# Side-chain requirements for a nanobody against a Devosiaceae peroxiredoxin

A surface that mixes nonpolar side chains, glycines and polar groups poses a problem of fit: a binder must cover the nonpolar parts closely without stranding hydrogen-bonding groups away from water. The site considered here, on a glutathione-dependent peroxiredoxin from Devosiaceae, is such a surface, built mostly from helices. The binder is a 122-residue nanobody (VHH). All structures and binding effects are computed rather than measured, and may be mistaken.

Target sequence: MALDVGSKVPSTKVKLVNAEGVKDIDFADLVAQGTSVIFAVPGAFTSTCHLNHMPGYIGHSADFKDAGVDRILCLSVNDHYVMQHWGEQTGALGFVDLIADGNADLAKALKLDKDFSAAGFGTRYVRSSLLVKDGVISHVEIETVPGEVVVSGAPHMLEEAKKNQ

Starting nanobody: EVQLVESGGGVVQPGGSLRLSCAASGFTSGRLVDYWYRQAAGIERELIASILADGDLVYVDSVKGRFTISRDNSENTMYLQMNSLRAEDTGLYYCARVIIPPRKGAKPELYWGQGTLVTVSS

The two are predicted to dock like this:
């Protein structure tokens, strides 16, 4: 069960991957000011993530900016080498910043971690999305059907971002 | 410099077909992600079809099996073939393109077309 709406985003060290490269950051500091739309994926390059979830947020990036969203973030437990290559392959860098949560520390802190060992993935994010305003979680969506992007997808989260203006 | 211009919209009866074109002009170098969106009146525009940078084709369920996205690189044009059209397909159709530069560190850019209207009615 994810953190409740109204919770402050916990302080967690992760790697930020964007068009300028890779750097160590505190996730709470990253989202402390402004509005962030955040989507979490079970893994870079995996079928639904690669074919649907990421392309949807890239394609709607201008709509989020128009709605007052300051940043779009993608969370995964993949290391920063995988996340950087995935960002390059999808064309995400410049529209969506990637968070390499390689030890799943942020996934656990957000209570979005799930055991995918049966699929050979280990601990990963459940497919989900968050809206964070000034460091506080204002909306949470978690997918209940494996392989589907419905409530955590860009169209739905854009509607939610517009409500929280 | 880069411009996308849609064409091929019009009025068509249910069950009919249309082919939309999106002609790109300007200097393009790098890998491409191509998109088609539609926007019905009073609704947020929705992404309906994509050609990903690796060439994979992606469709939303409502158009899968009826619409086909394609690209002719020699003409610098992407297409949306729309078959078995329904009233709910009525809307303004936009193409969009992300250009991923070949140089590492250069930022991808997103370009939009102006839209072409498709009306499906008796």
């Amino acid at each position: 069960m994810a953190l409740d709406v109204g919770s402050k985003v916990p302080s967690t060290k992760v790697k930020l991957v964007n068009a300028e490269g890779v750097k160590d950051i505190d996730f709470a500091d990253l989202v402390a000011q402004g509005t962030s739309v955040i989507f979490a994926v079970p893994g870079a390059f995996t079928s639904t993530c690669h074919l649907n979830h990421m392309p949807g947020y890239i394609g709607h990036s201008a709509d989020f900016k128009d709605a007052g969203v300051d940043r779009i973030l993608c969370l995964s437990v993949n290391d920063h080498y995988v996340m950087q290559h995935w960002g390059e392959q999808t064309g995400a860098l410049g529209f969506v910043d990637l968070i390499a949560d390689g030890n799943a520390d942020l996934a656990k802190a957000l209570k979005l971690d799930k055991d995918f060992s049966a699929a050979g993935f280990g601990t990963r994010y459940v497919r989900s999305s968050l809206l964070v305003k000034d460091g506080v979680i204002s909306h949470v969506e978690i997918e209940t059907v494996p392989g589907e992007v419905v409530v955590s997808g860009a169209p739905h989260m854009l509607e939610e971002a517009k409500k929280n203006q | 410099e880069v411009q996308l211009v849609e064409s091929g919209g019009g009025v068509v009866q249910p069950g009919g077909s249309l082919r939309l074109s999106c002609a790109a002009s300007g200097f393009t170098s790098g890998r491409l992600v191509d998109y088609w969106y539609r926007q019905a009146a009073g609704i947020e525009r929705e992404l309906i079809a994509s050609i990903l940078a690796d060439g994979d084709l992606v469709y939303v369920d409502s158009v899968k099996g009826r619409f086909t996205i394609s690209r002719d690189n020699s003409e610098n044009t992407m297409y949306l073939q729309m078959n078995s059209l329904r009233a709910e397909d009525t809307g303004l159709y936009y193409c969009a393109r992300v250009i991923i530069p070949p140089r590492k560190g250069a930022k991808p850019e997103l370009y939009w077309g102006q839209g072409t209207l498709v009306t499906v009615s008796s």

Numbering runs sequentially along each chain and follows no antibody scheme. Residues belong to the binder unless marked as the target's.

At the start, CDR3 residues Val98, Ile100, Pro108 and Leu110 cover a patch formed by target Gly91, Leu93 and Phe95. In CDR2, Leu52 meets target His50 and Val58 meets target Leu51. The framework contacts target Pro55 and Gly59 and forms salt bridges to target Asp63 and Lys162. Each trial makes one or more swaps in the baseline, the best design so far, and is judged against it.

## Trial 1. R31T/Y35V

Checked in silico, R31T/Y35V looks like a large downgrade in predicted binding. In CDR1, Arg31 only grazes target Glu88 and Gln89, as Tyr35 does target Pro55 and Ile58. The variant cannot be placed reliably on the target. Such light contacts do not explain the loss, and neither swap can be blamed alone. The starting design remains the baseline.

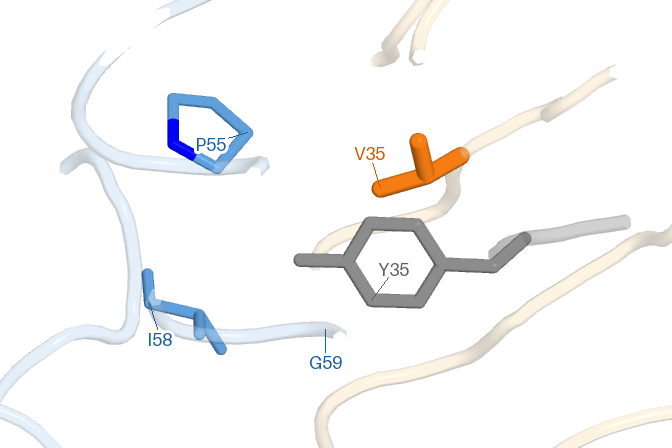
Y35V near target Pro55, Ile58 and Gly59, with the old side chain in gray, the new one in orange and target residues in blue. Dashes in these pictures mark polar contacts in a single prediction; the text goes by what most predictions agree on, which may be fewer bonds.

## Trial 2. P108Y

If P108Y is tested, it is expected to come out ahead of the baseline. Pro108 rests against target Leu93 and Phe95; tyrosine keeps both and extends to target Ala19 and Gly91. Val98 also reaches target Gly91, and Gly105 forms a backbone-to-backbone hydrogen bond with target Ala19. The broad ring probably helps by bridging separate segments of the target. Tyr108 is carried forward.

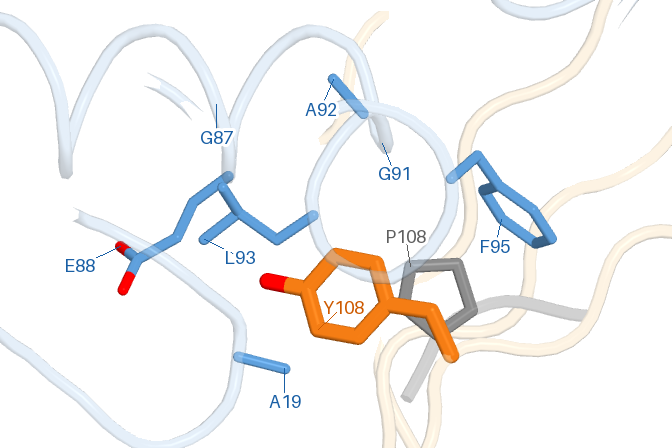
P108Y beside target Ala19, Gly91, Leu93 and Phe95.

## Trial 3. V33F/Y108M

The predicted effect of V33F/Y108M is much weaker binding. In the baseline, Val33 sits against target Thr90 while Tyr108 spans target Ala19, Gly91, Leu93 and Phe95. The variant has no dependable binding orientation. Crowding by phenylalanine and loss of the tyrosine ring are both plausible causes, and neither swap is kept.

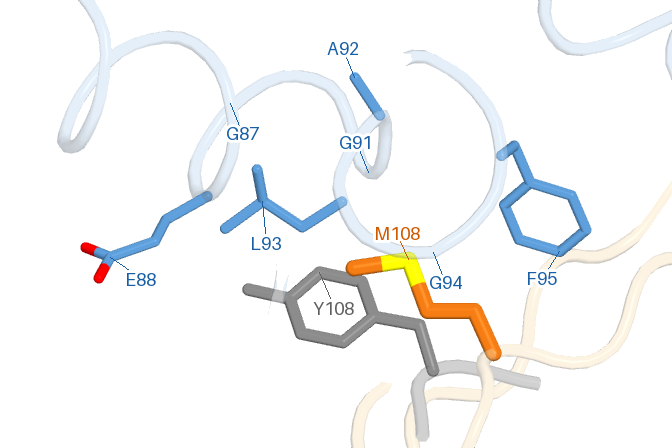
Y108M with target Gly91, Leu93, Gly94 and Phe95.

## Trial 4. V98I

With V98I, modelled binding goes up. Isoleucine touches target Gly91 and Phe95 just as valine does, and elsewhere Lys104 settles against target Glu20. Since the partners of position 98 are unchanged, the extra methylene may simply fill the space over this nonpolar patch more completely. Ile98 joins the baseline.

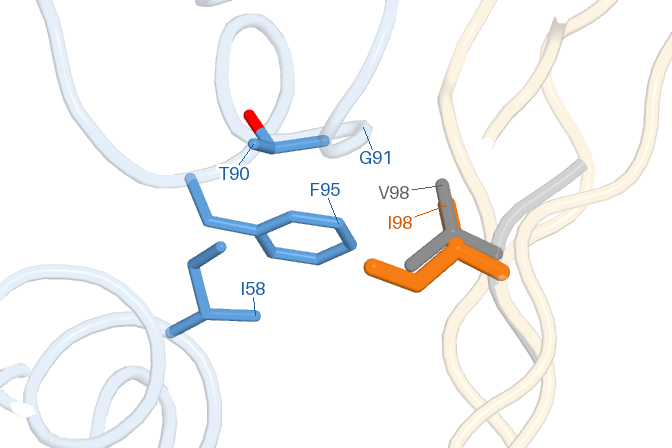
V98I among target Ile58, Thr90, Gly91 and Phe95.

## Trial 5. L110I

Evaluated computationally, L110I neither helps nor hurts binding. Either isomer lies against target Phe95, although the variant loses the contact between Lys104 and target Glu20. This position appears to tolerate a change in aliphatic branching. The baseline keeps Leu110.

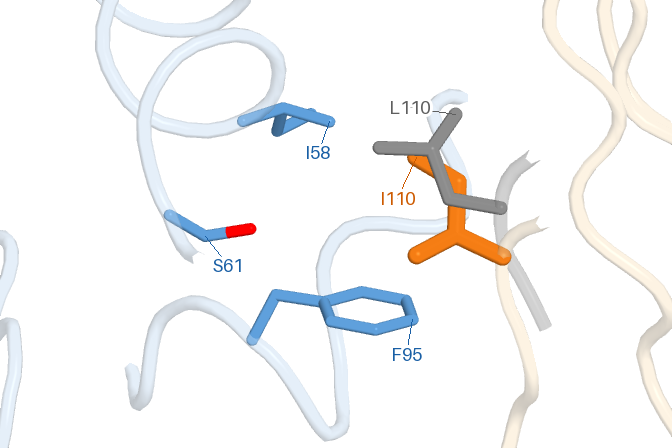
L110I near target Ile58, Ser61 and Phe95.

## Trial 6. Y108P

An in silico check of Y108P predicts a much poorer binder. Tyr108 now covers target Ala19, Gly91, Leu93, Gly94 and Phe95, whereas proline reaches only target Leu93 and Phe95. Lys104 also leaves target Glu20. The reversal supports the inference that the ring's reach matters, and tyrosine stays.

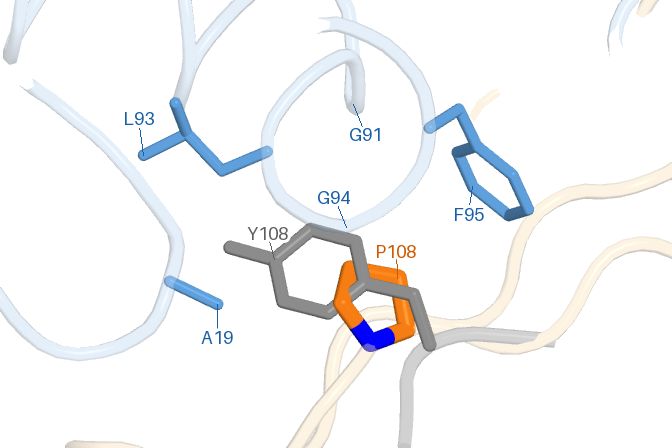
Y108P beside target Ala19, Gly91, Leu93, Gly94 and Phe95.

## Trial 7. L52Y

In a test, L52Y is predicted to fall far behind the baseline. Leu52 lies against target Gln89, but tyrosine meets target Asn52 instead, the nanobody shifts on the surface, and Lys104 loses target Glu20. The larger, rigid side chain probably does not fit the original arrangement. Leucine is retained.

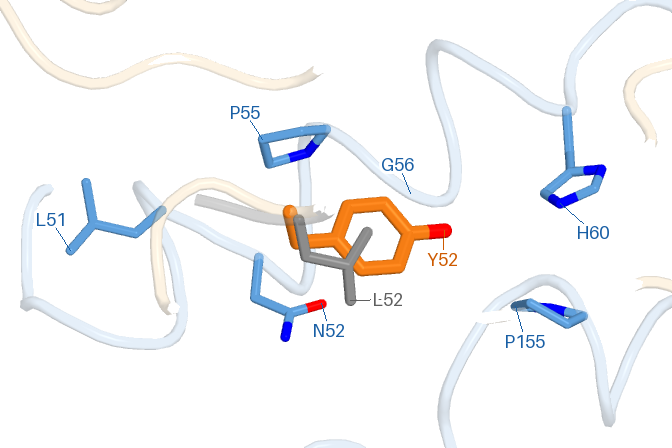
L52Y, with the old binder laid onto the new pose, near target Leu51, Asn52 and Pro55.

## Trial 8. V58E

The expected effect of V58E is stronger binding. Val58 makes a nonpolar contact with target Leu51; glutamate instead lies along target His50 and hydrogen-bonds to it. A carboxylate is a good acceptor for an imidazole NH, which plausibly makes the exchange worthwhile. Glu58 enters the baseline.

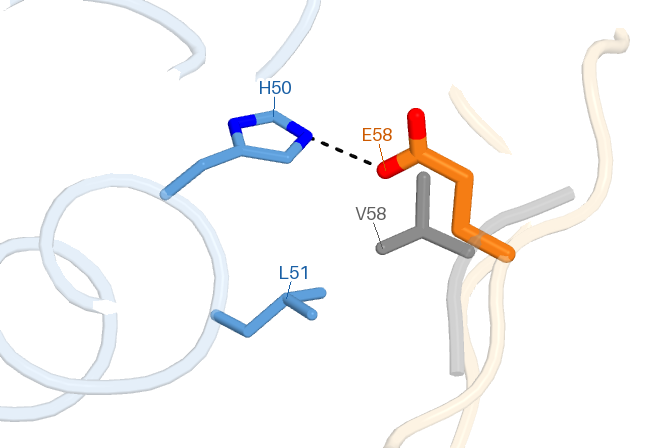
V58E with target His50 and Leu51.

## Trial 9. A106S

Predicted binding stays put with A106S. Neither alanine nor serine at this CDR3 position makes a lasting contact with the target, so the added hydroxyl presumably has no partner there. Ala106 remains.

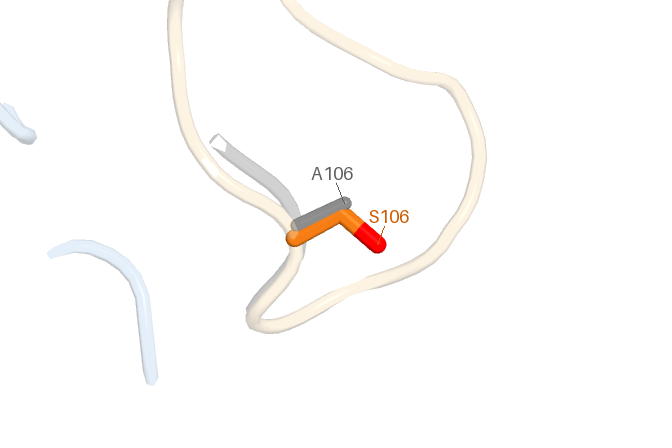
A106S, with no target residue close enough to be drawn.

## Trial 10. Y59E/K104R

On evaluation, Y59E/K104R helps computed binding. Tyr59 only brushes target Leu51, and Glu59 has no persistent target partner. Arg104 leans on target Glu20, as lysine does. The broad guanidinium group may suit that acidic neighbor, but no salt bridge is seen, and the contacts do not reveal which swap is responsible. Both are carried forward.

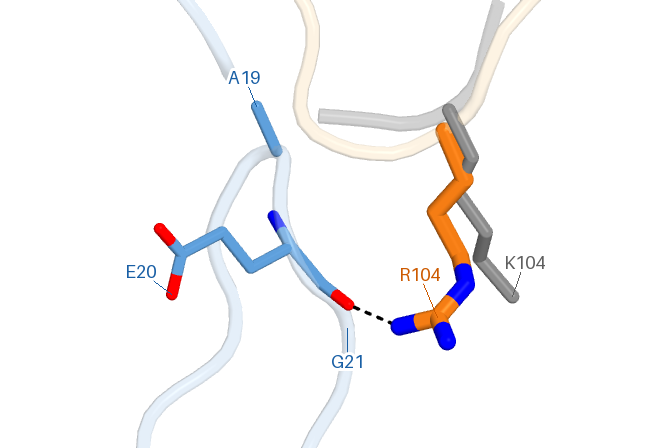
K104R beside target Ala19, Glu20 and Gly21.

## Trial 11. Y108H

Examined in silico, Y108H looks like a major step down. Histidine preserves the contacts with target Gly91, Leu93, Gly94 and Phe95 but misses target Ala19, and framework Leu47 separates from target Leu51. Aromatic character alone seems insufficient, perhaps because the smaller, more polar ring cannot span the patch. The baseline is unchanged.

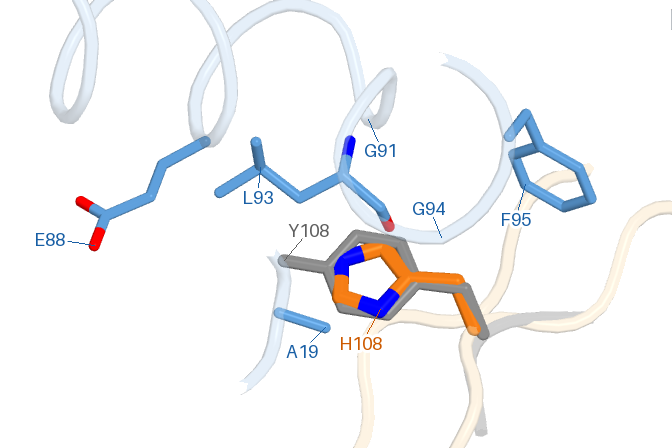
Y108H among target Ala19, Gly91, Leu93, Gly94 and Phe95.

## Trial 12. E58N/R104K

If tested, E58N/R104K is expected to trail the baseline by a wide margin. Asn58 gives up the hydrogen bond to target His50 and rests on target Leu51, while Lys104 hardly reaches target Glu20. Tyr35 and Tyr37 gain contacts, but Leu47 and Leu52 lose some, and Glu44 approaches the like-charged target Asp63. The cost may be spread across these changes; both swaps are dropped.

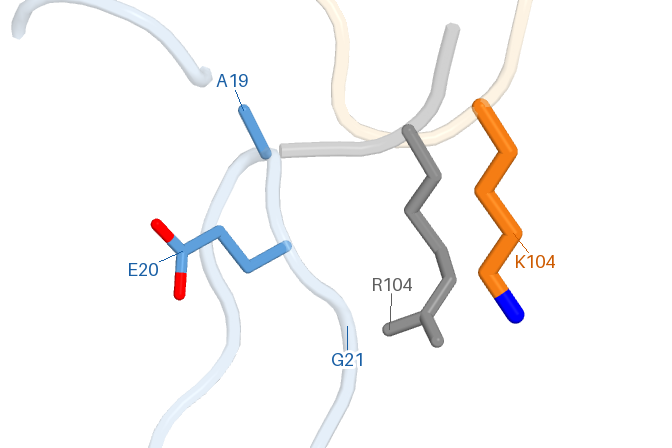
R104K near target Ala19, Glu20 and Gly21.

## Trial 13. L52N

The modelled effect of L52N is weaker binding. Leu52 now touches both target His50 and Gln89. Asparagine hydrogen-bonds to target Gln89 but loses the histidine, and Asp54 exchanges its backbone hydrogen bond to that glutamine for another kind. The new polar bond apparently does not repay the lost nonpolar contact, so Leu52 stays.

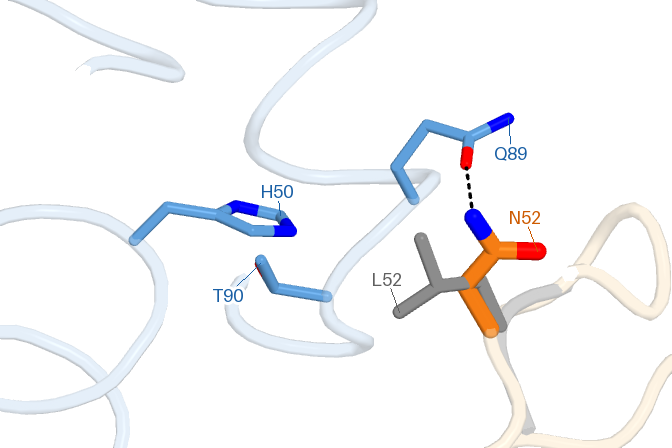
L52N with target His50, Gln89 and Thr90.

## Trial 14. Y108Q

With Y108Q, predicted binding drops sharply. Glutamine touches target Leu93 and hydrogen-bonds to its backbone, but abandons the rest of the tyrosine footprint. Among other rearrangements, Glu58 loses its bond to target His50 and Glu44 nears target Asp63. A flexible amide seems a poor substitute for a flat ring on this glycine-rich patch. Tyr108 is kept.

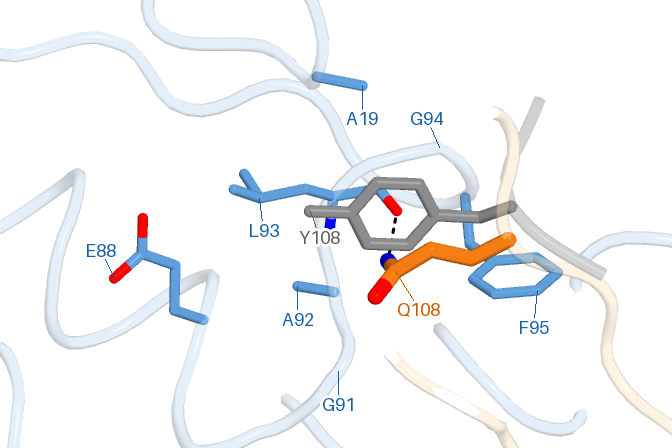
Y108Q beside target Ala19, Gly91, Leu93, Gly94 and Phe95.

## Trial 15. E58H/R104K

Assessed by computation, E58H/R104K hurts binding. His58 contacts target Leu51 in place of bonding to target His50. Lys104 has no stable hold on target Glu20, and Gly105 loses its backbone bond to target Ala19. As in trial 12, both positions change together, so their contributions cannot be separated. Glu58 and Arg104 remain.

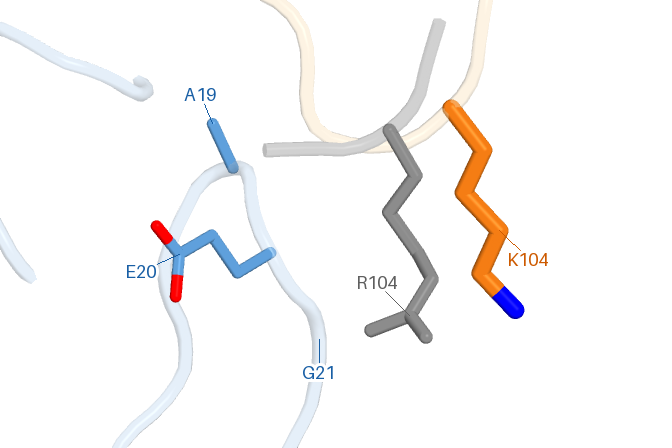
R104K alongside target Ala19, Glu20 and Gly21.

## Trial 16. A53H/I100L

In silico, A53H/I100L appears to be a severe downgrade. Ala53 pairs backbone to backbone with target Gln89; histidine still hydrogen-bonds to that residue, but without the main-chain pairing. Position 100 moves from target Gly91 to target Gln89. The whole nanobody is displaced, and Leu52 and Asp54 lose interactions with the same glutamine, which suggests crowding around it. Neither swap is adopted.

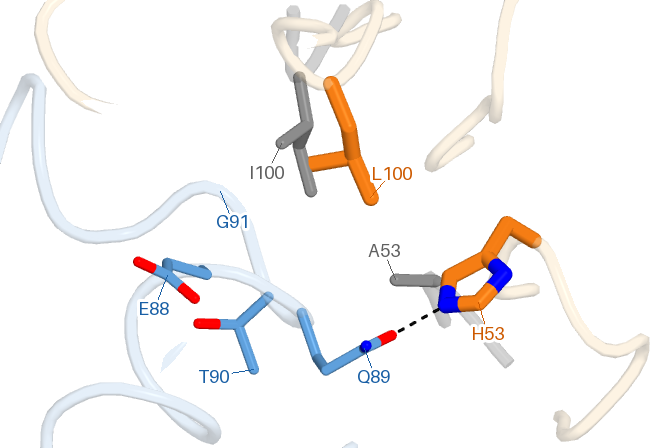
I100L and A53H, with the old binder laid onto the new pose, near target Glu88, Gln89, Thr90 and Gly91.

## Trial 17. V33I/Y35S

Put to a test, V33I/Y35S is predicted to finish far behind the baseline. Ile33 keeps the valine's contact with target Thr90. Tyr35, however, now hydrogen-bonds to the backbone of target Thr90, and serine, probably too short, does not engage the target. Tyr37 also loses its bond to the backbone of target Pro55, and Leu52 and Arg104 lose contacts. Either swap could contribute, and the baseline stands.

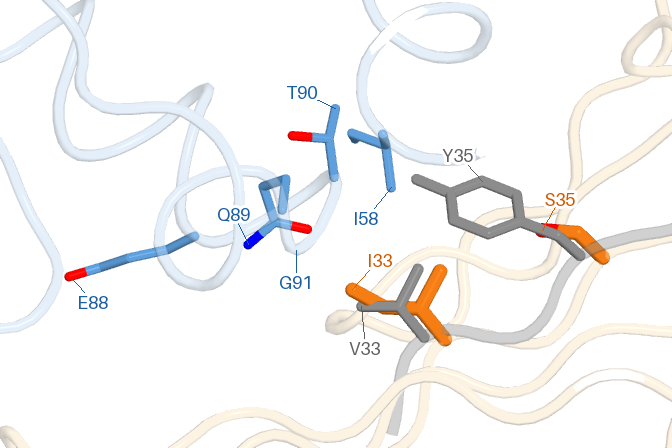
V33I and Y35S near target Ile58, Gln89, Thr90 and Gly91.

## Trial 18. V33L

The expected effect of V33L is far weaker binding. Leucine retains target Thr90 and adds target Gly91, yet elsewhere Glu58 loses its bond to target His50, Leu47 leaves target Leu51, and Arg104 leaves target Glu20. The longer side chain may act as a wedge, gaining local contact at the expense of the wider fit. Val33 is retained.

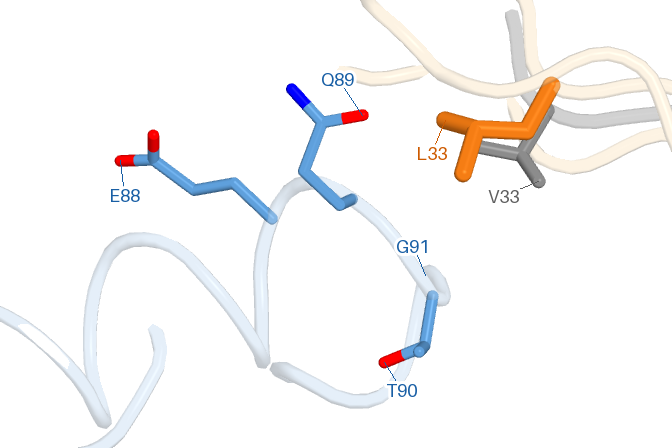
V33L beside target Glu88, Gln89, Thr90 and Gly91.

## The resulting design

The best design is that of trial 10, which carries V58E/Y59E/V98I/K104R/P108Y. It is predicted to bind far better than the starting nanobody, and its interface is modelled with confidence.

Final sequence: EVQLVESGGGVVQPGGSLRLSCAASGFTSGRLVDYWYRQAAGIERELIASILADGDLEEVDSVKGRFTISRDNSENTMYLQMNSLRAEDTGLYYCARIIIPPRRGAKYELYWGQGTLVTVSS

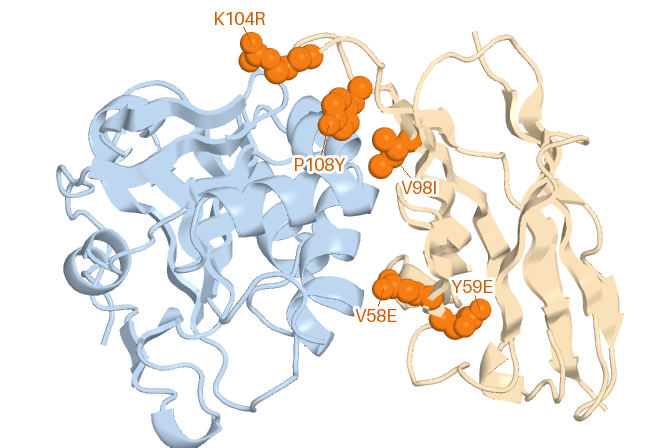
The final complex, with the target in pale blue, the binder in pale orange and side chains that differ from the start as orange spheres.

## What the target wants from a binder

The predictions favor broad, largely nonpolar coverage of the patch around target Gly91 and Phe95. Tyr108 is the clearest preference, reaching from there to target Ala19 and outperforming proline, histidine and glutamine. Beside it, isoleucine is preferred to valine at 98, and either leucine or isoleucine serves at 110.

In CDR2, the predictions favor leucine at 52, between target His50 and Gln89, and glutamate at 58, bonded to target His50. Arg104, against target Glu20, is favored together with Glu59, although neither is tested alone. Hydrogen bonds involving backbone complete the modelled interface: Tyr35 to target Thr90, Tyr37 to target Pro55, Ala53 and Asp54 to target Gln89, and Gly105 to target Ala19.

The predictions argue against added bulk at 33 or 52 and against amide side chains at 52 or 108, even when these form a new hydrogen bond. Shortening Tyr35 and enlarging Ala53 also look unfavorable, though that evidence comes only from paired swaps.